# Mutating a minibinder against a helix-turn-helix protein

The starting design is an 81-residue minibinder that rests its fourth and fifth helices, and the loops beside them, against an HTH cro/C1-type domain-containing protein from Eubacteriales. All structures and binding effects described here are computed, not measured.

Target sequence: MQYKRIRELREEQHLTQRQIAELLQISRSSYSNYERGTTDIPLVVICGLADIHHTSLDYLAGLTDRRIPQGQKQ

Starting design: MSLREVLSDEAFWEEIERLFEEDDVEGLKRLFKEFFREYGEELGFSYPVLSEFLDKPDPELVMENAAFIYRMLKRERERLQ

Folding the sequences together gives this model.
């Protein structure tokens, strides 16, 4: 299933796909595929996104509505 | 058994490293699923999210995810010292 919160958070922060791919040290095309759900996201990438957006894996996966975890790193 | 005790147990680490040396994808999936079922909440993971990443259809991706988990657990071991 698609991690649709990653697009929402990127757009909220006014980042292009190129900009966030650079932060993750991956290609823009790989990032685009992850965001569209055409390619499975590696765990390292989704954890990187949680760090960039200061959120949890559970939030990104849609398993919780609690956006900001207290002092945890995923 | 506590998270601290498991991460201090050399047998736990030796088993993980043996599974990587053997490219035992199914063994790594089983070991990490059992570990996170018991300790995932304490580490800030829900079991369903982690299980999804270990159940990806591409075994090379599963091994990549397992390697990331291994590095993360090593950092947690050092943090608890």
């Amino acid at each position: 299933m698609q991690y649709k919160r990653i697009r929402e958070l990127r757009e909220e922060q006014h980042l292009t796909q190129r900009q966030i791919a650079e932060l993750l040290q991956i290609s823009r095309s790989s990032y685009s595929n992850y965001e569209r759900g055409t390619t499975d996201i590696p765990l390292v990438v989704i954890c990187g996104l949680a760090d960039i957006h200061h959120t949890s894996l559970d939030y990104l996966a849609g398993l919780t509505d609690r956006r900001i975890p207290q002092g945890q790193k995923q | 058994m506590s998270l601290r005790e498991v991460l201090s147990d050399e047998a736990f680490w030796e088993e993980i490293e043996r599974l990587f040396e053997e490219d035992d994808v199914e063994g790594l999936k089983r070991l990490f699923k059992e570990f996170f079922r018991e300790y995932g909440e304490e580490l800030g993971f829900s079991y369903p999210v982690l299980s999804e990443f270990l159940d990806k259809p591409d075994p090379e991706l599963v091994m990549e995810n397992a390697a990331f988990i291994y590095r993360m657990l090593k950092r947690e071991r050092e943090r608890l010292q």

Binder Phe45 and Val49 lie against target Leu57, while binder Phe53, Asn65, Phe68 and Ile69 surround target Leu43. Binder Ser46 and Glu52 hydrogen-bond to target Asp58 and Tyr3, respectively, and binder Lys56 forms a salt bridge with target Asp40.

Every mutation is in the binder. Each design is made from, and compared with, the parent sequence, meaning the best one so far.

## Phe45 to Ala, Ser46 to Leu, Glu52 to Asn

These mutations are predicted to make the binder far less sticky toward the target. Alanine has little of the surface that Phe45 lays on target Leu57, leucine cannot keep the hydrogen bond to target Asp58, and asparagine shortens the side chain that reaches target Tyr3. No reliable complex emerges, and the three effects cannot be separated.

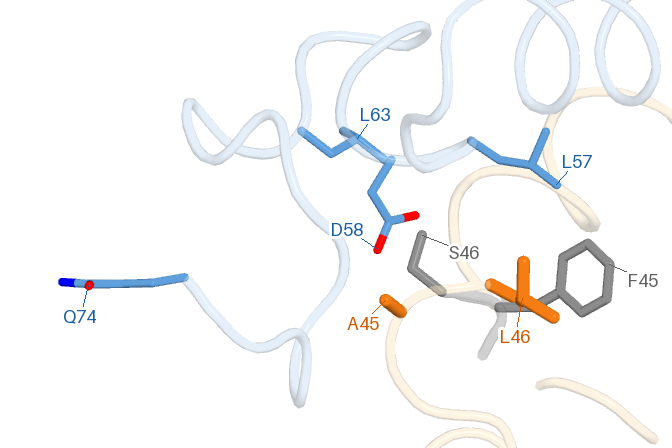
Phe45 to Ala and Ser46 to Leu near target Leu57, Asp58 and Leu63, with old side chains gray, new ones orange and target residues blue. In every panel, a dashed line is a polar contact in that particular model; the text goes by what most predictions agree on, which may be fewer bonds.

## Val49 to Leu, Glu52 to Asp

Predicted binding holds about steady. Leu49 keeps valine's contacts with target Leu57, Asp58 and Leu63 and also reaches target Met1 and Tyr3. The shorter Asp52 loses the hydrogen bond to target Tyr3 and only grazes target Met1. Gain and loss may cancel, and the parent sequence stays.

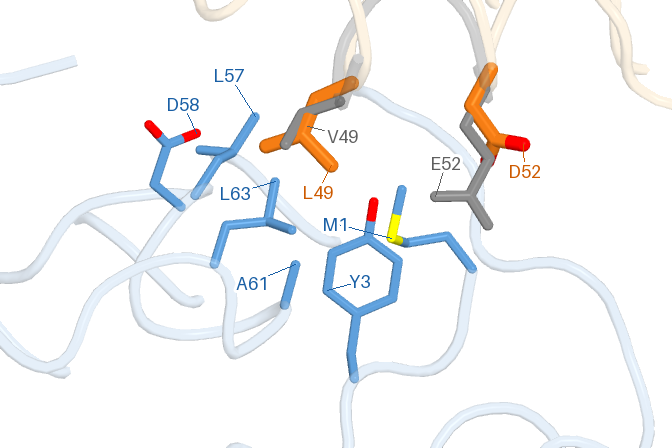
Val49 to Leu and Glu52 to Asp near target Met1, Tyr3, Leu57 and Leu63.

## Pro48 to Asp, Val49 to Glu

This variant's predicted affinity sinks far below the parent's, and its placement becomes uncertain. Pro48 only brushes target Leu63, but Val49 sits against target Leu57, Asp58 and Leu63. A glutamate there would put negative charge between leucines and beside another acid, a plausible cause of the loss.

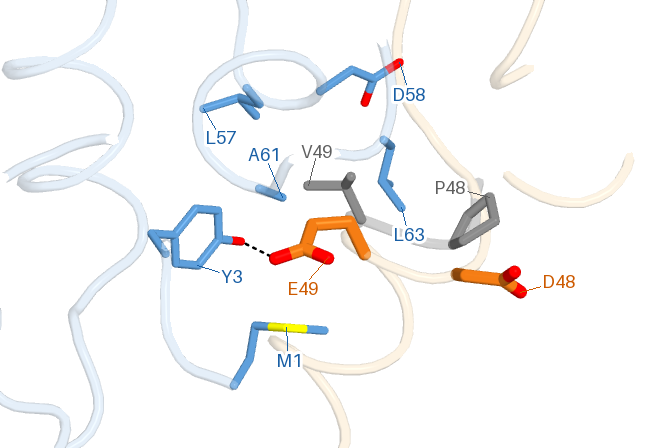
Pro48 to Asp and Val49 to Glu near target Leu57, Asp58 and Leu63.

## Ala66 to Leu, Met72 to Ile

The pair makes predicted binding stronger. Neither position, both in helix 5, touches the target consistently before or after, although binder Leu61 gains a contact with target Asp40. The contacts do not readily explain the improvement, which may reflect packing within the binder. Both mutations enter the parent sequence.

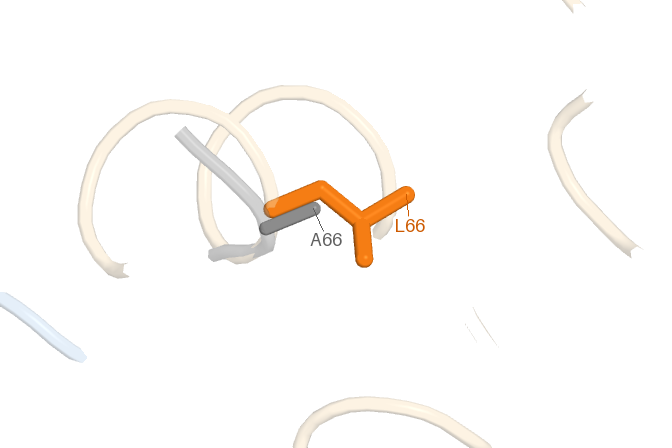
Ala66 to Leu, with no target residue close enough to draw.

## Phe53 to Gln, Asn65 to Tyr

Modelled target engagement is greatly reduced, with no dependable pose. Glutamine replaces a ring that covers target Pro42, Leu43 and Ile46 with a polar group. Tyrosine replaces the small amide that hydrogen-bonds to the backbone of target Leu43 with a bulky ring. Either could disrupt this patch.

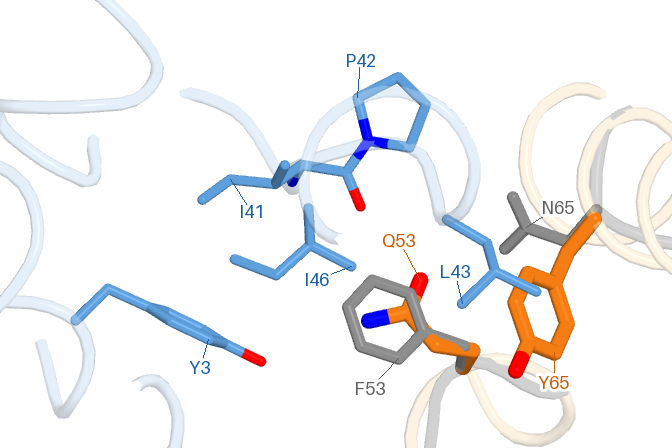
Phe53 to Gln and Asn65 to Tyr, overlaid on the parent's pose near target Pro42, Leu43 and Ile46.

## Phe45 to Ile, Ser46 to Gly, Pro48 to Glu

Here the mutations raise predicted binding. Ile45 retains the contact with target Leu57 but drops the one Phe45 makes with target Cys47 in the parent. Gly46 gives up the hydrogen bond to target Asp58, and Glu48, like proline, just skims target Leu63. Since contacts are lost, the benefit may lie in the shape of the loop leading into helix 4. All three are carried forward.

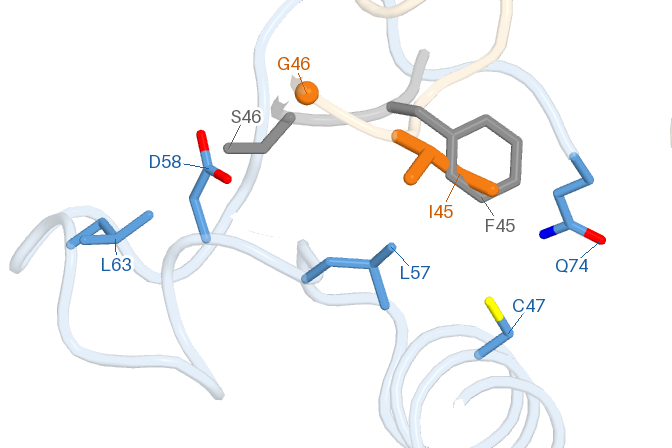
Phe45 to Ile and Ser46 to Gly near target Cys47, Leu57 and Asp58.

## Gly44 to Ala, Glu64 to Ala

The binder is predicted to become much less sticky. Position 44 remains only marginally in touch with target Leu57, while Ala64 loses the contact glutamate makes with target Pro42. That loss may matter, or the loop may need a backbone conformation that glycine adopts more easily.

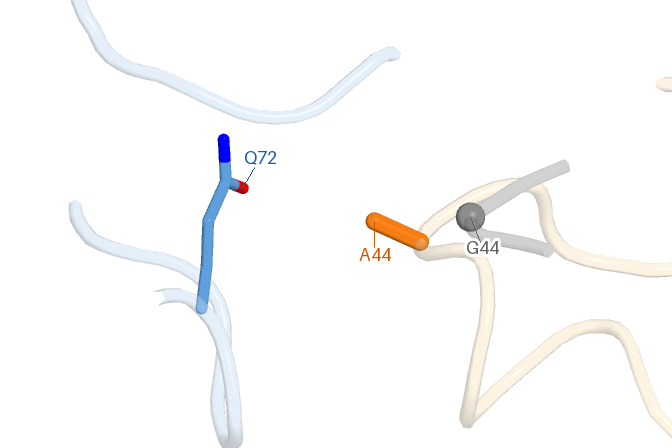
Gly44 to Ala near target Gln72.

## Gly44 to Leu, Lys56 to Arg, Asn65 to Tyr

Computed binding deteriorates sharply, and the binder has no settled position. Arginine keeps the positive charge facing target Asp40, but leucine restricts the glycine loop and tyrosine again removes the amide that bonds to target Leu43. With these alongside it, arginine cannot be judged.

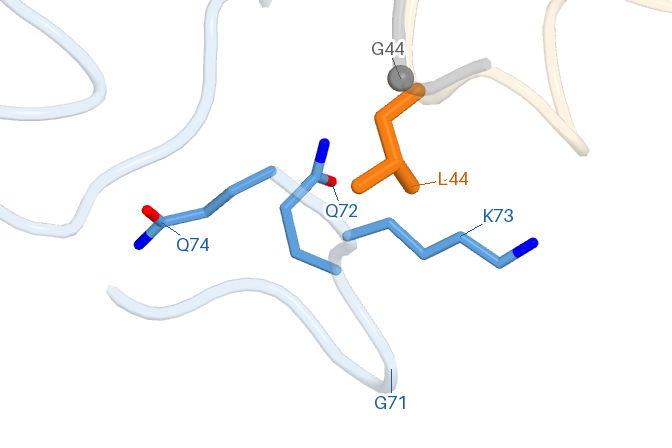
Gly44 to Leu, overlaid on the parent's pose near target Gly71, Gln72 and Lys73.

## Lys56 to Glu, Leu61 to Tyr

Predicted affinity falls far below the parent's, leaving no trustworthy complex. Glu56 would turn the salt bridge with target Asp40 into a repulsion. Tyr61 may also be too large for the space leucine occupies against target Asp40 and Pro42.

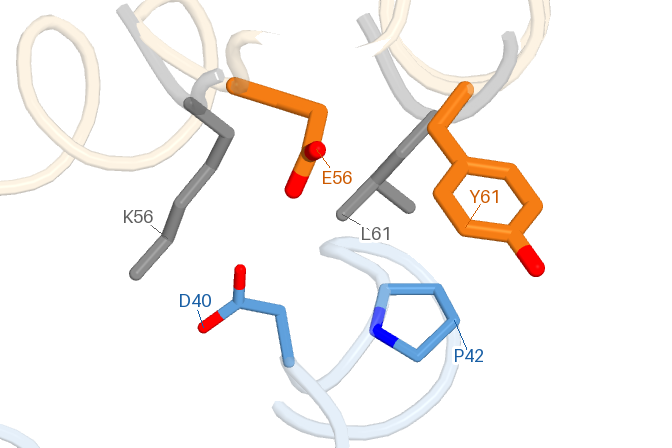
Lys56 to Glu and Leu61 to Tyr, overlaid on the parent's pose near target Asp40 and Pro42.

## Ile45 to Leu, Lys56 to Glu

These mutations make predicted binding much weaker, and the pose is again unresolved. Leucine preserves the hydrophobic character facing target Leu57, so the charge reversal opposite target Asp40 is the likelier cause, although it is not tested alone.

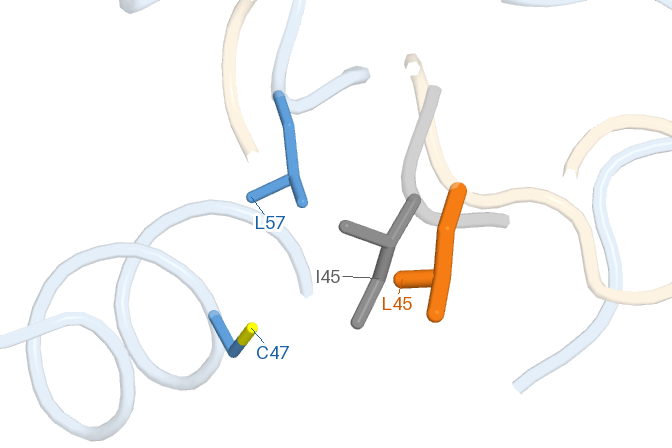
Ile45 to Leu, overlaid on the parent's pose near target Cys47 and Leu57.

## Ile45 to Asp, Glu64 to Met, Asn65 to Met

Computed engagement drops steeply, with no clear binding arrangement. Asp45 would press a charge against target Leu57. Methionines could still offer nonpolar surface to target Pro42 and Leu43, but Met65 cannot reproduce asparagine's hydrogen bond to the target backbone.

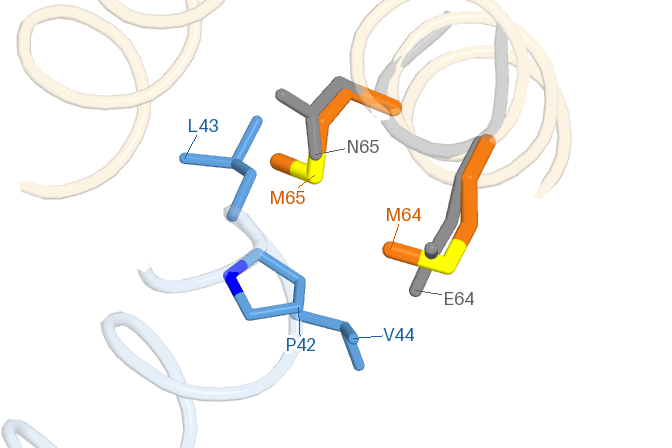
Glu64 to Met and Asn65 to Met, overlaid on the parent's pose near target Pro42, Leu43 and Val44.

## Phe53 to Trp, Asn65 to Ser

Here predicted binding is greatly lowered, and the binder's placement is doubtful. Tryptophan may overfill the space Phe53 occupies among target Met1, Pro42, Leu43 and Ile46. Serine can hydrogen-bond, but may be too short to reach the backbone of target Leu43.

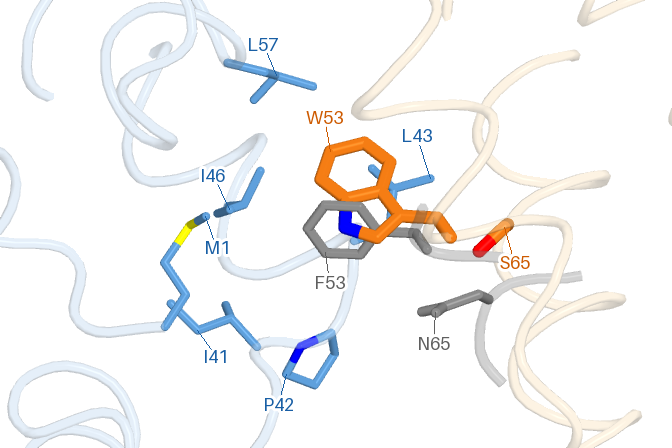
Phe53 to Trp and Asn65 to Ser near target Pro42, Leu43 and Ile46.

## Ile45 to Arg, Phe53 to Tyr

The modelled binder is far less sticky and finds no convincing pose. Both mutations add polarity at hydrophobic contacts: a positive charge against target Leu57, and a hydroxyl near target Leu43 and Ile46. Burying such groups without partners is generally costly.

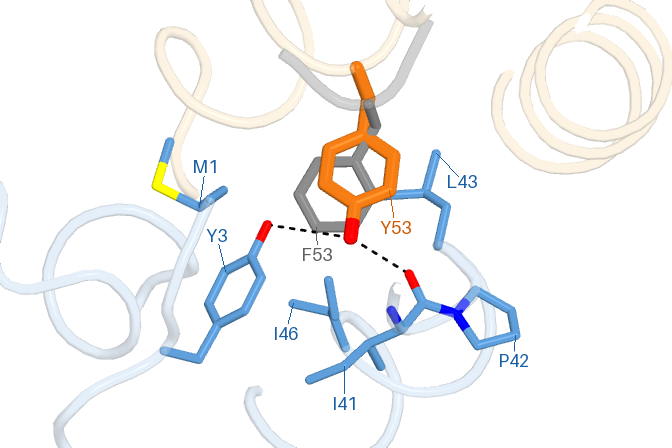
Phe53 to Tyr near target Pro42, Leu43 and Ile46.

## Val49 to Lys, Lys56 to Phe

Predicted binding worsens greatly, and no reliable complex forms. Lys49 might pair with target Asp58, but would also bring charge against target Leu57, where valine fits. Phe56 cannot form the salt bridge with target Asp40.

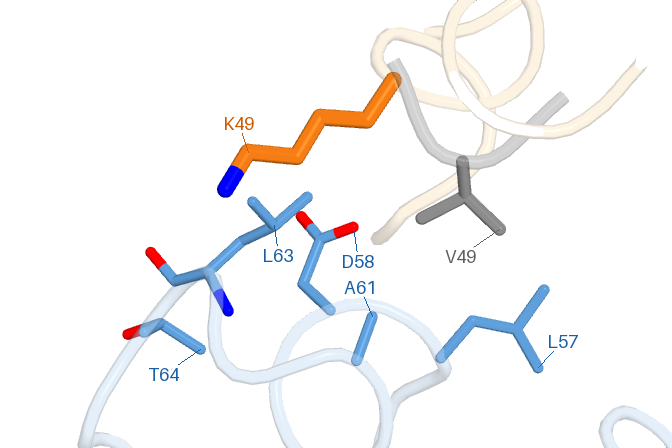
Val49 to Lys, overlaid on the parent's pose near target Leu57, Asp58 and Leu63.

## Glu64 to Phe, Asn65 to Arg, Phe68 to Asp

Expected affinity sinks far below the parent's, with the pose undetermined. Helix 5 now presents a ring to target Pro42, a long cation in place of the amide at target Leu43, and an acid where Phe68 covers target Leu43, Val44 and Cys47. The new charges probably suit this nonpolar surface poorly.

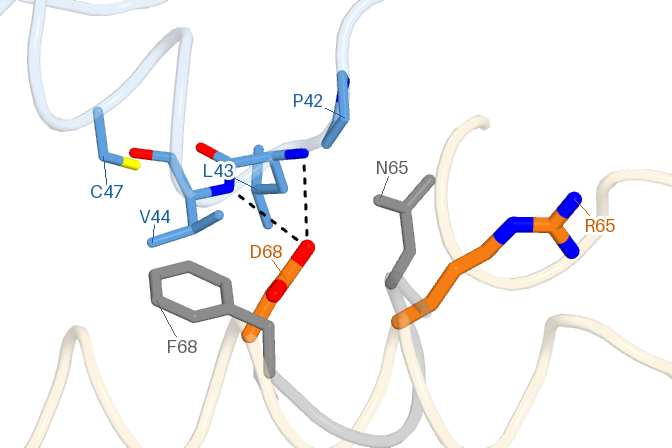
Asn65 to Arg and Phe68 to Asp near target Leu43, Val44 and Cys47.

## Val49 to Ile, Glu52 to Asp

The pair makes predicted binding stronger. In the parent, Val49 touches target Leu57 and Asp58; Ile49 extends this to target Met1 and Leu63. Asp52 settles against target Met1, which glutamate only grazes. Binder Glu48 also closes on target Met1 and Leu63, and binder Phe53 regains target Tyr3.

Isoleucine may fill this site better while keeping valine's branching. The earlier Leu49 and Asp52 design had a different parent, however, so the comparison does not isolate it. Both mutations are kept.

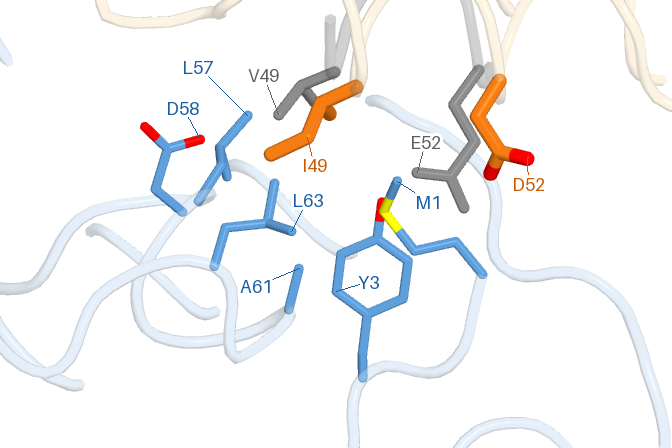
Val49 to Ile and Glu52 to Asp near target Met1, Tyr3, Leu57 and Leu63.

## Ile49 to Asn, Glu64 to Asp, Phe68 to Arg

Predicted engagement is much reduced, and the complex is poorly defined. Asp64 shortens a side chain that now only brushes target Pro42 and Val44. More probably, the damage comes from polar groups replacing Ile49 beside target Leu57 and Leu63, and Phe68 beside target Leu43 and Val44.

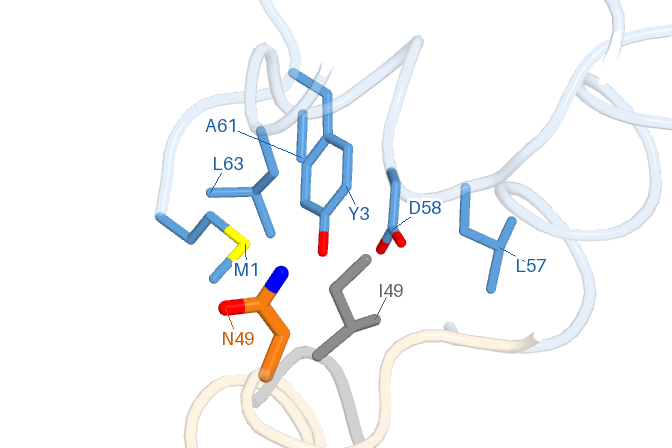
Ile49 to Asn, overlaid on the parent's pose near target Met1, Leu57 and Leu63.

## Glu48 to Val, Asp52 to Phe, Phe68 to Gln

Here predicted binding falls sharply, and the binder shifts. Val48 keeps target Leu63 but loses target Met1, which Phe52 still touches. Gln68 stays on target Leu43 and Val44 but loses target Cys47. Binder Phe53 leaves target Tyr3, and binder Lys56 and Leu61 no longer rest on target Asp40.

New backbone hydrogen bonds join binder Glu42 to target Gly71, and binder Gly44 to target Leu57 and Asp58. They apparently do not compensate, and the parent sequence stays.

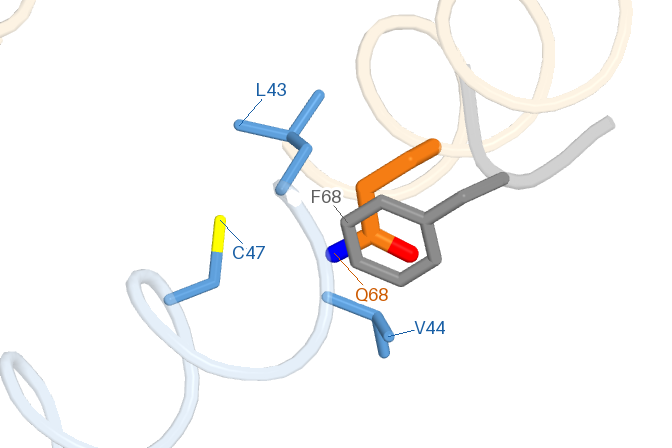
Phe68 to Gln near target Leu43, Val44 and Cys47.

## What the target wants from a binder

The best design combines Phe45 to Ile, Ser46 to Gly, Pro48 to Glu, Val49 to Ile, Glu52 to Asp, Ala66 to Leu and Met72 to Ile. It is predicted to bind far better than the starting design, with a confidently modelled interface.

Final sequence: MSLREVLSDEAFWEEIERLFEEDDVEGLKRLFKEFFREYGEELGIGYEILSDFLDKPDPELVMENLAFIYRILKRERERLQ

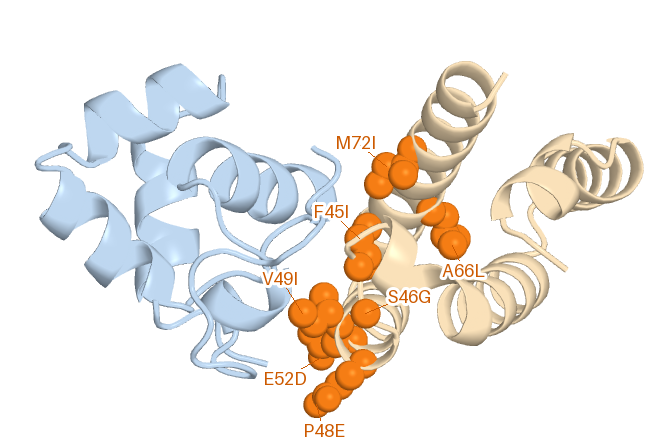
The final complex, with the target pale blue, the binder pale orange and side chains that differ from the start as orange spheres.

The predictions favor hydrophobic side chains over two patches. Binder Ile45 and Ile49 cover target Leu57, with Ile49 and the neighboring Glu48 and Asp52 also meeting target Met1. Binder Phe53, Leu61, Phe68 and Ile69 cover the patch formed by target Pro42, Leu43, Val44, Ile46 and Cys47.

They also favor two polar anchors: a positive charge at binder position 56 opposite target Asp40, and Asn65 bonded to the backbone of target Leu43. At the edge, binder Glu76 pairs with target Lys73, which also lies near the like-charged binder Arg79; neither binder position is tested. The starting hydrogen bonds from binder positions 46 and 52 appear dispensable.

The predictions disfavor designs with polar or charged residues at binder positions 45, 49, 53 and 68, a larger ring at 53, an acid at 56, or replacements for Gly44 and Asn65. Because every design changes several residues, these preferences are inferences from recurring patterns.